# Mutational analysis of a minibinder against a Streptomyces recombinase domain

The target was a resolvase/invertase-type recombinase catalytic domain-containing protein from Streptomyces.

Target sequence: MNGDVMAPLVFIYDRCASRNHRDLDMRLVGCHTYVDRMGWALAGRSPWRDLGPDALSTHRPALATMAEAMQEAAGHREVLCLVHTWGRLATDETHRLVLQQRIIEAGGYTLTTFGESDRHTLRAVLVGRGT

Starting binder sequence: MSKKEFKKKAWDIVVDFADEQDISEDATDAILLVVGSDAKRSDIIDTVLSLFSQVVSPELVEEVKQRFLEEVQ

Predicted complex (target, then binder):
């Protein structure tokens, strides 16, 4: 799967403000199942989880640590952040777009387990240089 | 009580009540953002109650109001 097959390295992210982690755990199973079904490589520290107040902070310490790991890997292979739904990054669109941009700046893109992606934005920028 | 103590108690009230009433994570997150804001205590409580009123009955809004009165006022 390495070198000859450019499978992406997947970084699973989620967050949960509540102390009840039942839904968080179910979503994480769904993310792992998605990676397995696609036959993609999972980053060894997955999942990254922002819990309690960190789930709503502008800093998002687990997401920040994930982005650093993504940046280190991005020089060698395709990297992506997998979330269950877009709301797992943030409830409001403005904050969600900021977090998506942080992932893009780390060299990756974001994908949901429903197949939605912001890869188009990254690809469109790269294709525009092809004169 | 301190600002930090208020925010912790308010956070716990919102999280516990939202879990009890099976309020969506998105709605709960929106309410918790108010708890974390720089607004003064009374404005935080009023806004939290207003937001709960959009997703639960008036009787349940009154219940959460009573929890605030018992814990933080």

All structures and binding effects described here were inferred by computation, and none was measured.

## 1. V15S

V15S, in the binder's first helix, was predicted to strengthen binding. Like valine, serine lay against target S18, and a small polar side chain may suit this polar loop better. Binder W11 gained a hydrogen bond to the backbone of target A17, and binder D12 settled against target R19. In the second helix, E25 replaced D26 as the salt-bridge partner of target R88, while L32 left target L56. This candidate became the template, the best design so far and the basis for further mutation.

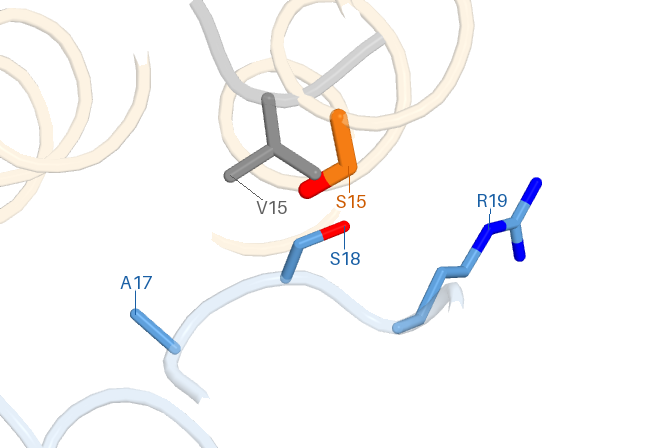
V15S beside target A17, S18 and R19, with the old side chain in gray, the new one in orange and target residues in blue. Throughout, dashed lines are the polar contacts of just the one model drawn; the description keeps to bonds found in a majority of the models.

## 2. W11V+L33W

For W11V+L33W, the predicted change in binding was a large decrease, and no reliable complex emerged. In the template, binder W11 rested on target A17, G52, P53 and L56, while binder L33 also touched L56. Valine could hardly cover the same surface, and tryptophan at 33 may have crowded it, but the two effects were not separated.

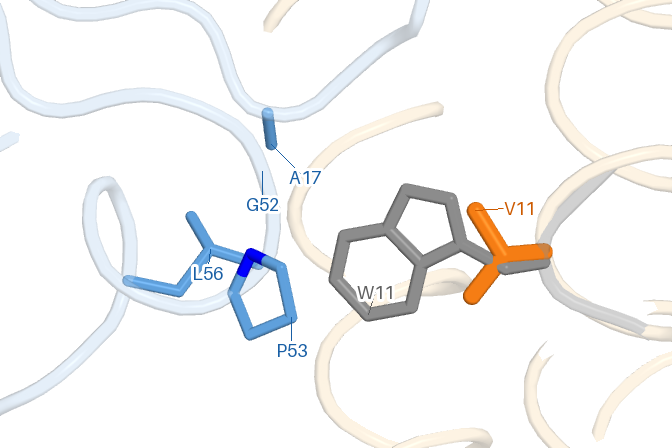
W11V, overlaid on the template's pose, with target A17, G52, P53 and L56.

## 3. W11M

With W11M, the binder was expected to bind far less tightly, and its position on the target became uncertain. Methionine is hydrophobic but lacks both the broad indole ring and its hydrogen-bond donor. This single mutation suggested that hydrophobicity alone was insufficient for the patch around target A17 and P53.

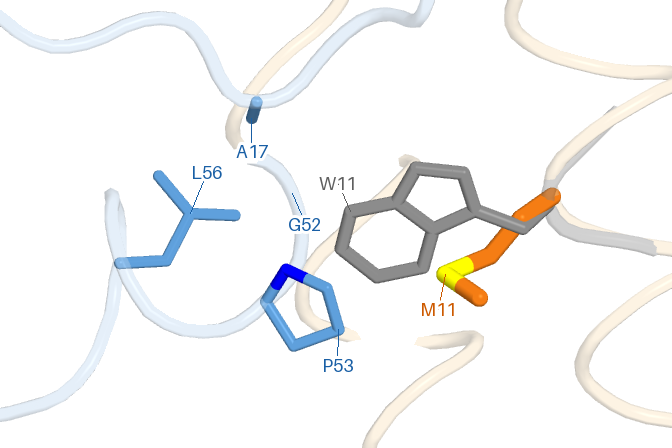
W11M, overlaid on the template's pose, with target A17, G52, P53 and L56.

## 4. D12E+D16S

The model suggested that D12E+D16S left affinity much lower than before, with no dependable binding arrangement. The two aspartates, about a turn apart on the binder's first helix, had both formed salt bridges with target R19. Glutamate kept one charge but lengthened its reach, and serine removed the other, so either could have disturbed the pairing.

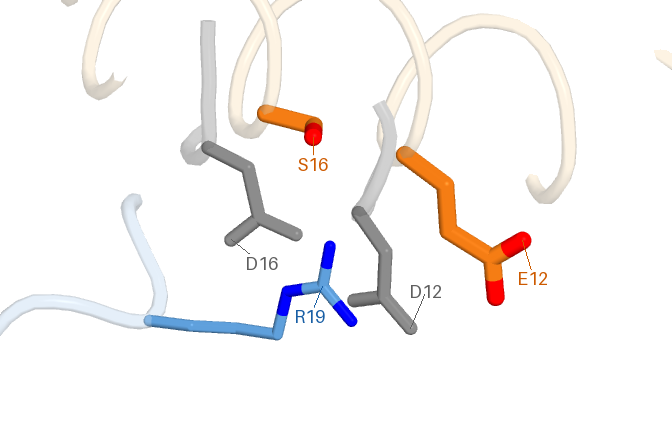
D12E+D16S near target R19.

## 5. D16I+D19E+D26E

D16I+D19E+D26E made the candidate a much weaker binder in the prediction. Binder I16 lay against target R19 but could not form the salt bridge. Binder E19 kept the hydrogen bond to target N20 and lost the salt bridge to target R22. Binder E26 only grazed target T91, to which aspartate had hydrogen-bonded. Each mutation gave up a polar interaction, so none could be singled out.

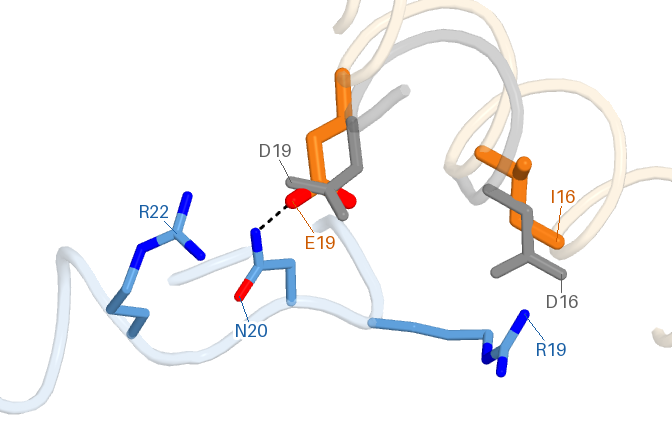
D19E and D16I with target R19, N20 and R22.

## 6. W11L+D12L+D16K

Introduced into the template, W11L+D12L+D16K severely impaired predicted binding and left no trustworthy pose. Leucine at 11 lacked the ring that had covered target P53 and its neighbors. The other mutations removed both acidic partners of target R19 and placed a positive charge near it, probably turning attraction into repulsion.

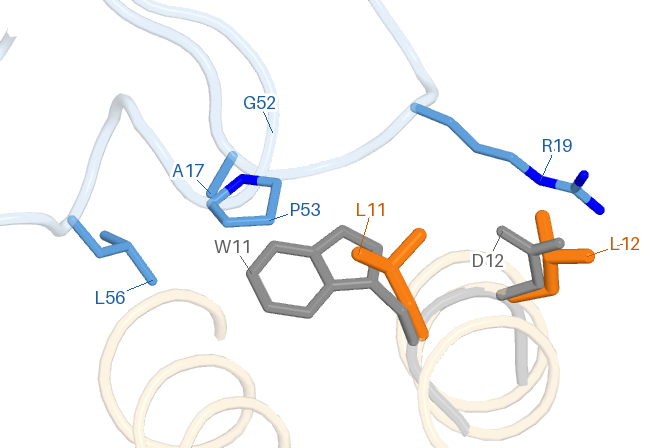
W11L and D12L, overlaid on the template's pose, with target A17, R19, G52, P53 and L56.

## 7. E25Q

E25Q was predicted to weaken binding greatly, and the binder could no longer be placed with confidence. On the second helix, binder E25 had formed salt bridges with target R27 and R88 despite lying near the like charge of target D23. Glutamine preserves the approximate shape without the charge, so attraction to the arginines apparently outweighed that repulsion.

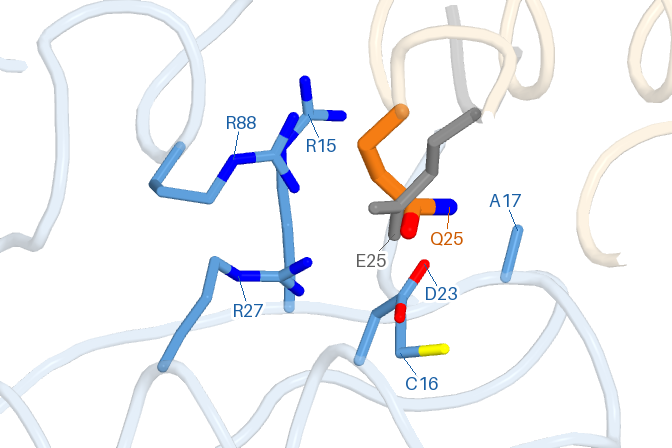
E25Q among target R15, C16, A17, D23, R27 and R88.

## 8. D19Q+D26S+D29Y

The computed effect of D19Q+D26S+D29Y was a steep decrease in binding, without a well-defined complex. Binder D19 had engaged target N20 and R22, and binder D26 had hydrogen-bonded to target T91. Binder D29 had paired with target R15 while touching L56. Losing these acids beside an arginine-rich surface was a plausible cause, as was the bulk of tyrosine.

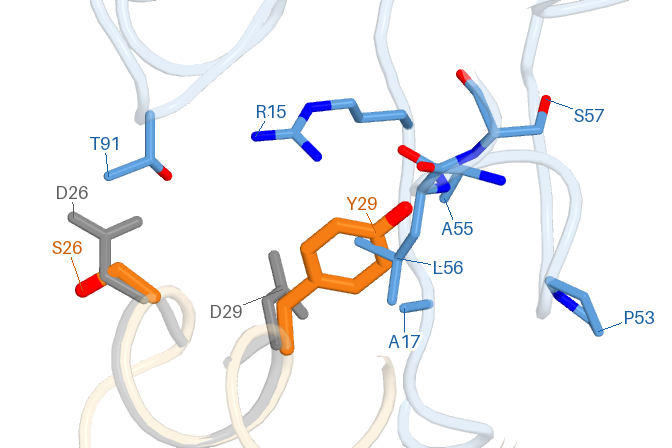
D29Y and D26S, overlaid on the template's pose, with target R15, A17, P53, A55, L56, S57 and T91.

## 9. D12T+L32M

With D12T+L32M, much looser binding was expected, and no convincing pose was found. Threonine could not reproduce the salt bridge from binder D12 to target R19. Methionine replaced binder L32, which had rested on target A17, with a more flexible chain. The lost charge seemed the likelier explanation, although neither mutation was tested alone.

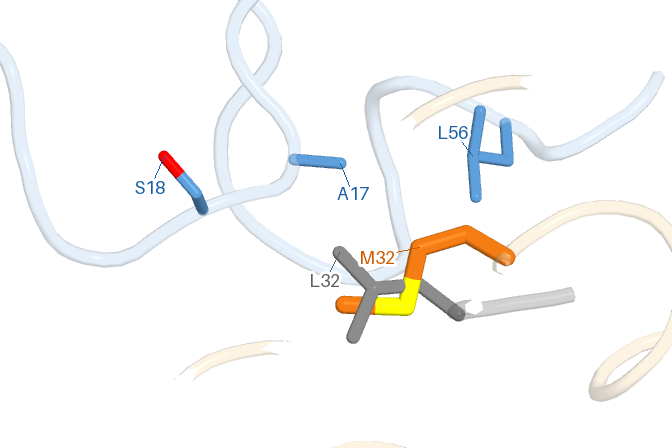
L32M beside target A17, S18 and L56.

## 10. D19N+R41P

The model placed the affinity of D19N+R41P above that of the template. Binder N19 retained the hydrogen bond and packing with target N20, while the salt bridge to target R22 was evidently dispensable in this candidate. Binder L32 gained contact with target S18. Position 41, in the third helix, made no lasting target contact as either residue, so any effect there was probably indirect. The contacts did not clearly explain the gain, and both mutations were carried forward.

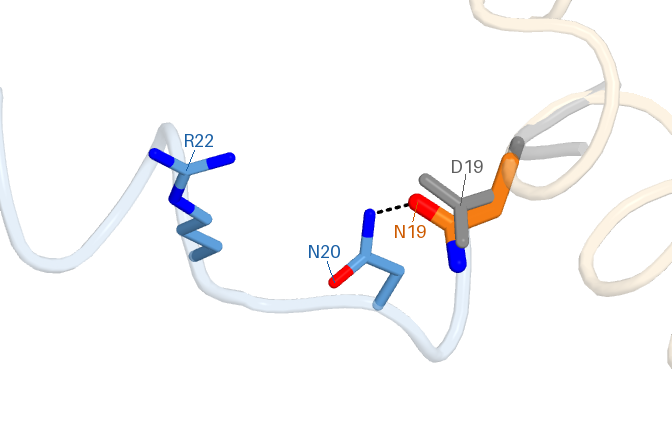
D19N with target N20 and R22.

## 11. G36K+T47S+L60N

G36K+T47S+L60N yielded a stronger predicted binder. Where glycine had made no stable contact, binder K36 reached from the second helix to target P53, L56 and S57, although binder L32 lost its contact with target S18. The long aliphatic stem of lysine can cover nonpolar surface while its charge stays in water. Positions 47 and 60, in the third and fourth helices, made no persistent target contacts. G36K was thus the likeliest contributor, though it was not isolated, and all three mutations entered the template.

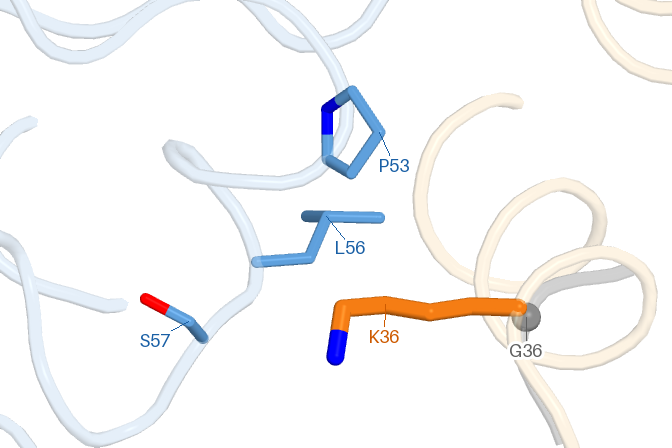
G36K with target P53, L56 and S57.

## 12. W11Y+D16E

Swapped into the template, W11Y+D16E sharply reduced modelled binding and left the pose unresolved. Both mutations were conservative, but tyrosine has a smaller ring and a differently placed donor than the tryptophan that hydrogen-bonded to target A17. Glutamate likewise moved the carboxylate that had met target R19. Geometry may therefore have mattered as much as chemical class at one or both sites.

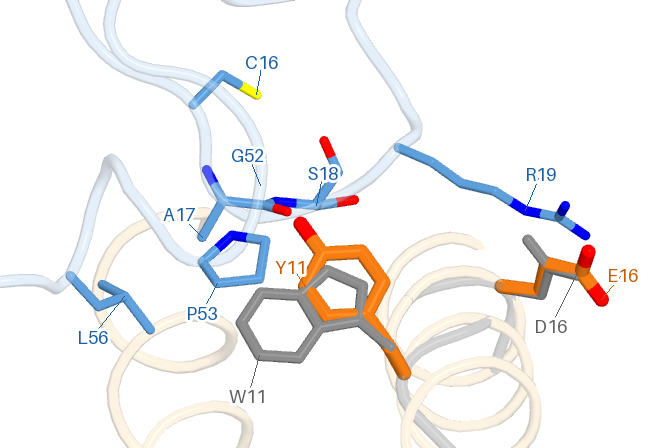
W11Y+D16E, overlaid on the template's pose, with target C16, A17, S18, R19, G52, P53 and L56.

## 13. S15V+N19D+P41R

S15V+N19D+P41R, which restored three starting residues, was predicted to weaken binding substantially. Binder V15 only brushed target A17, S18 and R19, binder D19 kept its hydrogen bond to target N20 without the packing, and binder R41 made no stable contact. Binder W11 lost its hydrogen bond to target A17, and D12 its packing on target R19. Binder D26 again paired with target R88, and L32 shifted from target A17 to L56. These changes largely mirrored the first candidate, suggesting that serine at 15 helped seat its neighbors.

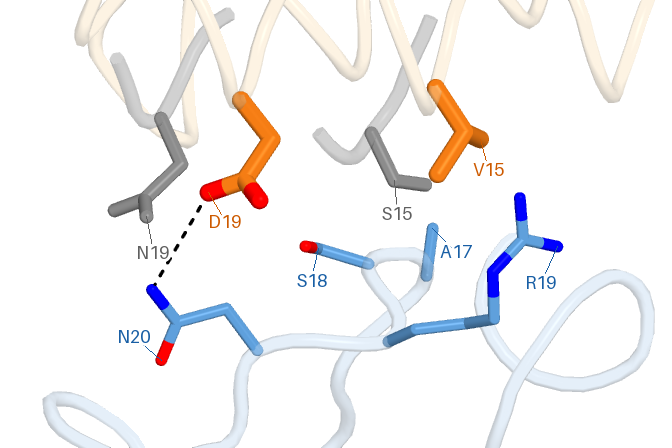
S15V and N19D with target A17, S18, R19 and N20.

## 14. D16G

For D16G, the calculation indicated a large decrease in binding, with no credible docked arrangement. Glycine removed the salt bridge to target R19 and may also have loosened the binder's first helix. This was the only isolated mutation at position 16, but it agreed with the poor predictions for candidates carrying serine, isoleucine, lysine or glutamate there.

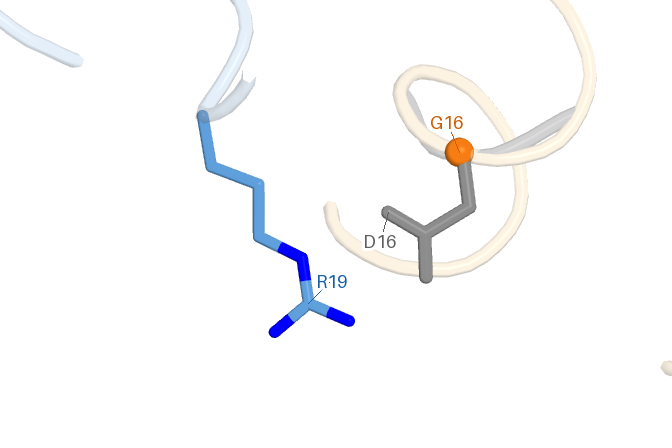
D16G, overlaid on the template's pose, near target R19.

## 15. I31M+L33E+K36M

With I31M+L33E+K36M, the binder was expected to hold the target far less tightly. Binder M36 did not maintain lysine's contacts with target P53, L56 and S57. Binder E33 still touched target L56 but set a charge against a hydrophobic side chain, while position 31 remained without steady contact. The first helix also suffered, losing the W11 hydrogen bond and the packing of D12 and S15. A new salt bridge from binder D22 to target R22 apparently did not compensate.

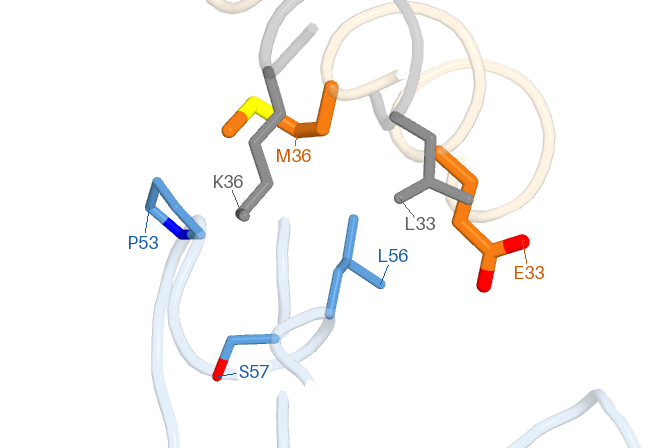
K36M and L33E with target P53, L56 and S57.

## 16. K8E+D22G

The model suggested that K8E+D22G lowered affinity. Neither binder position 8, in the first helix, nor position 22, in the following loop, contacted the target consistently before or after mutation. The contacts therefore offered no explanation, and the template was retained.

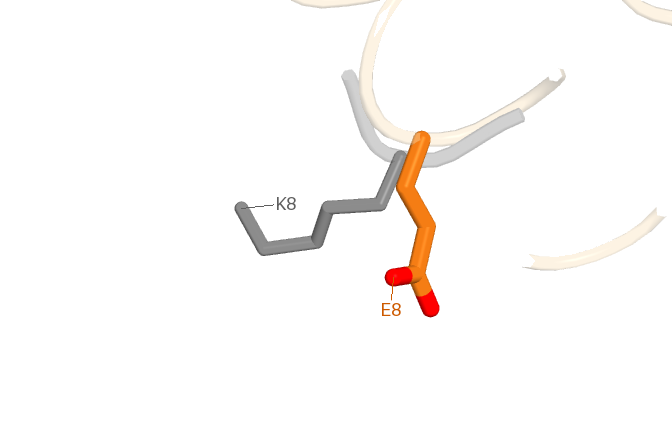
K8E, with no target residue close enough to be drawn.

## The resulting design and the target's preferences

The best design was candidate 11, which carried V15S+D19N+G36K+R41P+T47S+L60N. It had a confidently modelled interface and was predicted to bind much more strongly than the starting binder.

Final binder sequence: MSKKEFKKKAWDIVSDFANEQDISEDATDAILLVVKSDAKPSDIIDSVLSLFSQVVSPENVEEVKQRFLEEVQ

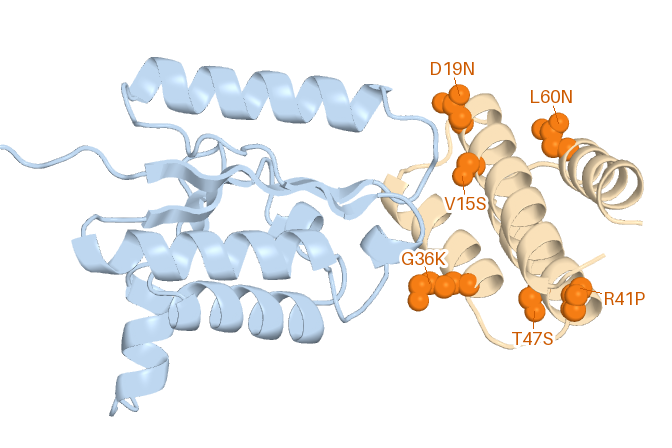
The final complex, with the target in pale blue, the binder in pale orange and side chains that differ from the start as orange spheres.

On the binder's first helix, the predictions favored tryptophan at 11, covering target A17, G52, P53 and L56, and aspartates at 12 and 16, pairing with target R19. They preferred a small polar serine at 15 against target S18. Asparagine at 19 suited target N20, although it was introduced only together with R41P.

On the second helix, they favored glutamate at 25 for target R27 and R88. Less direct evidence, from combined mutations, supported aspartate at 29 for target R15, leucines at 32 and 33 against target A17 and L56, and lysine at 36 across target P53, L56 and S57.

The clearest changes to avoid were replacing W11 with a smaller side chain and removing the charge of D16 or E25. Candidates that lengthened the interface aspartates to glutamate also fared poorly, though always alongside other mutations. Overall, the predictions favored precisely placed carboxylates facing the target's arginines, with a broad aromatic ring and aliphatic side chains covering the adjacent nonpolar patch.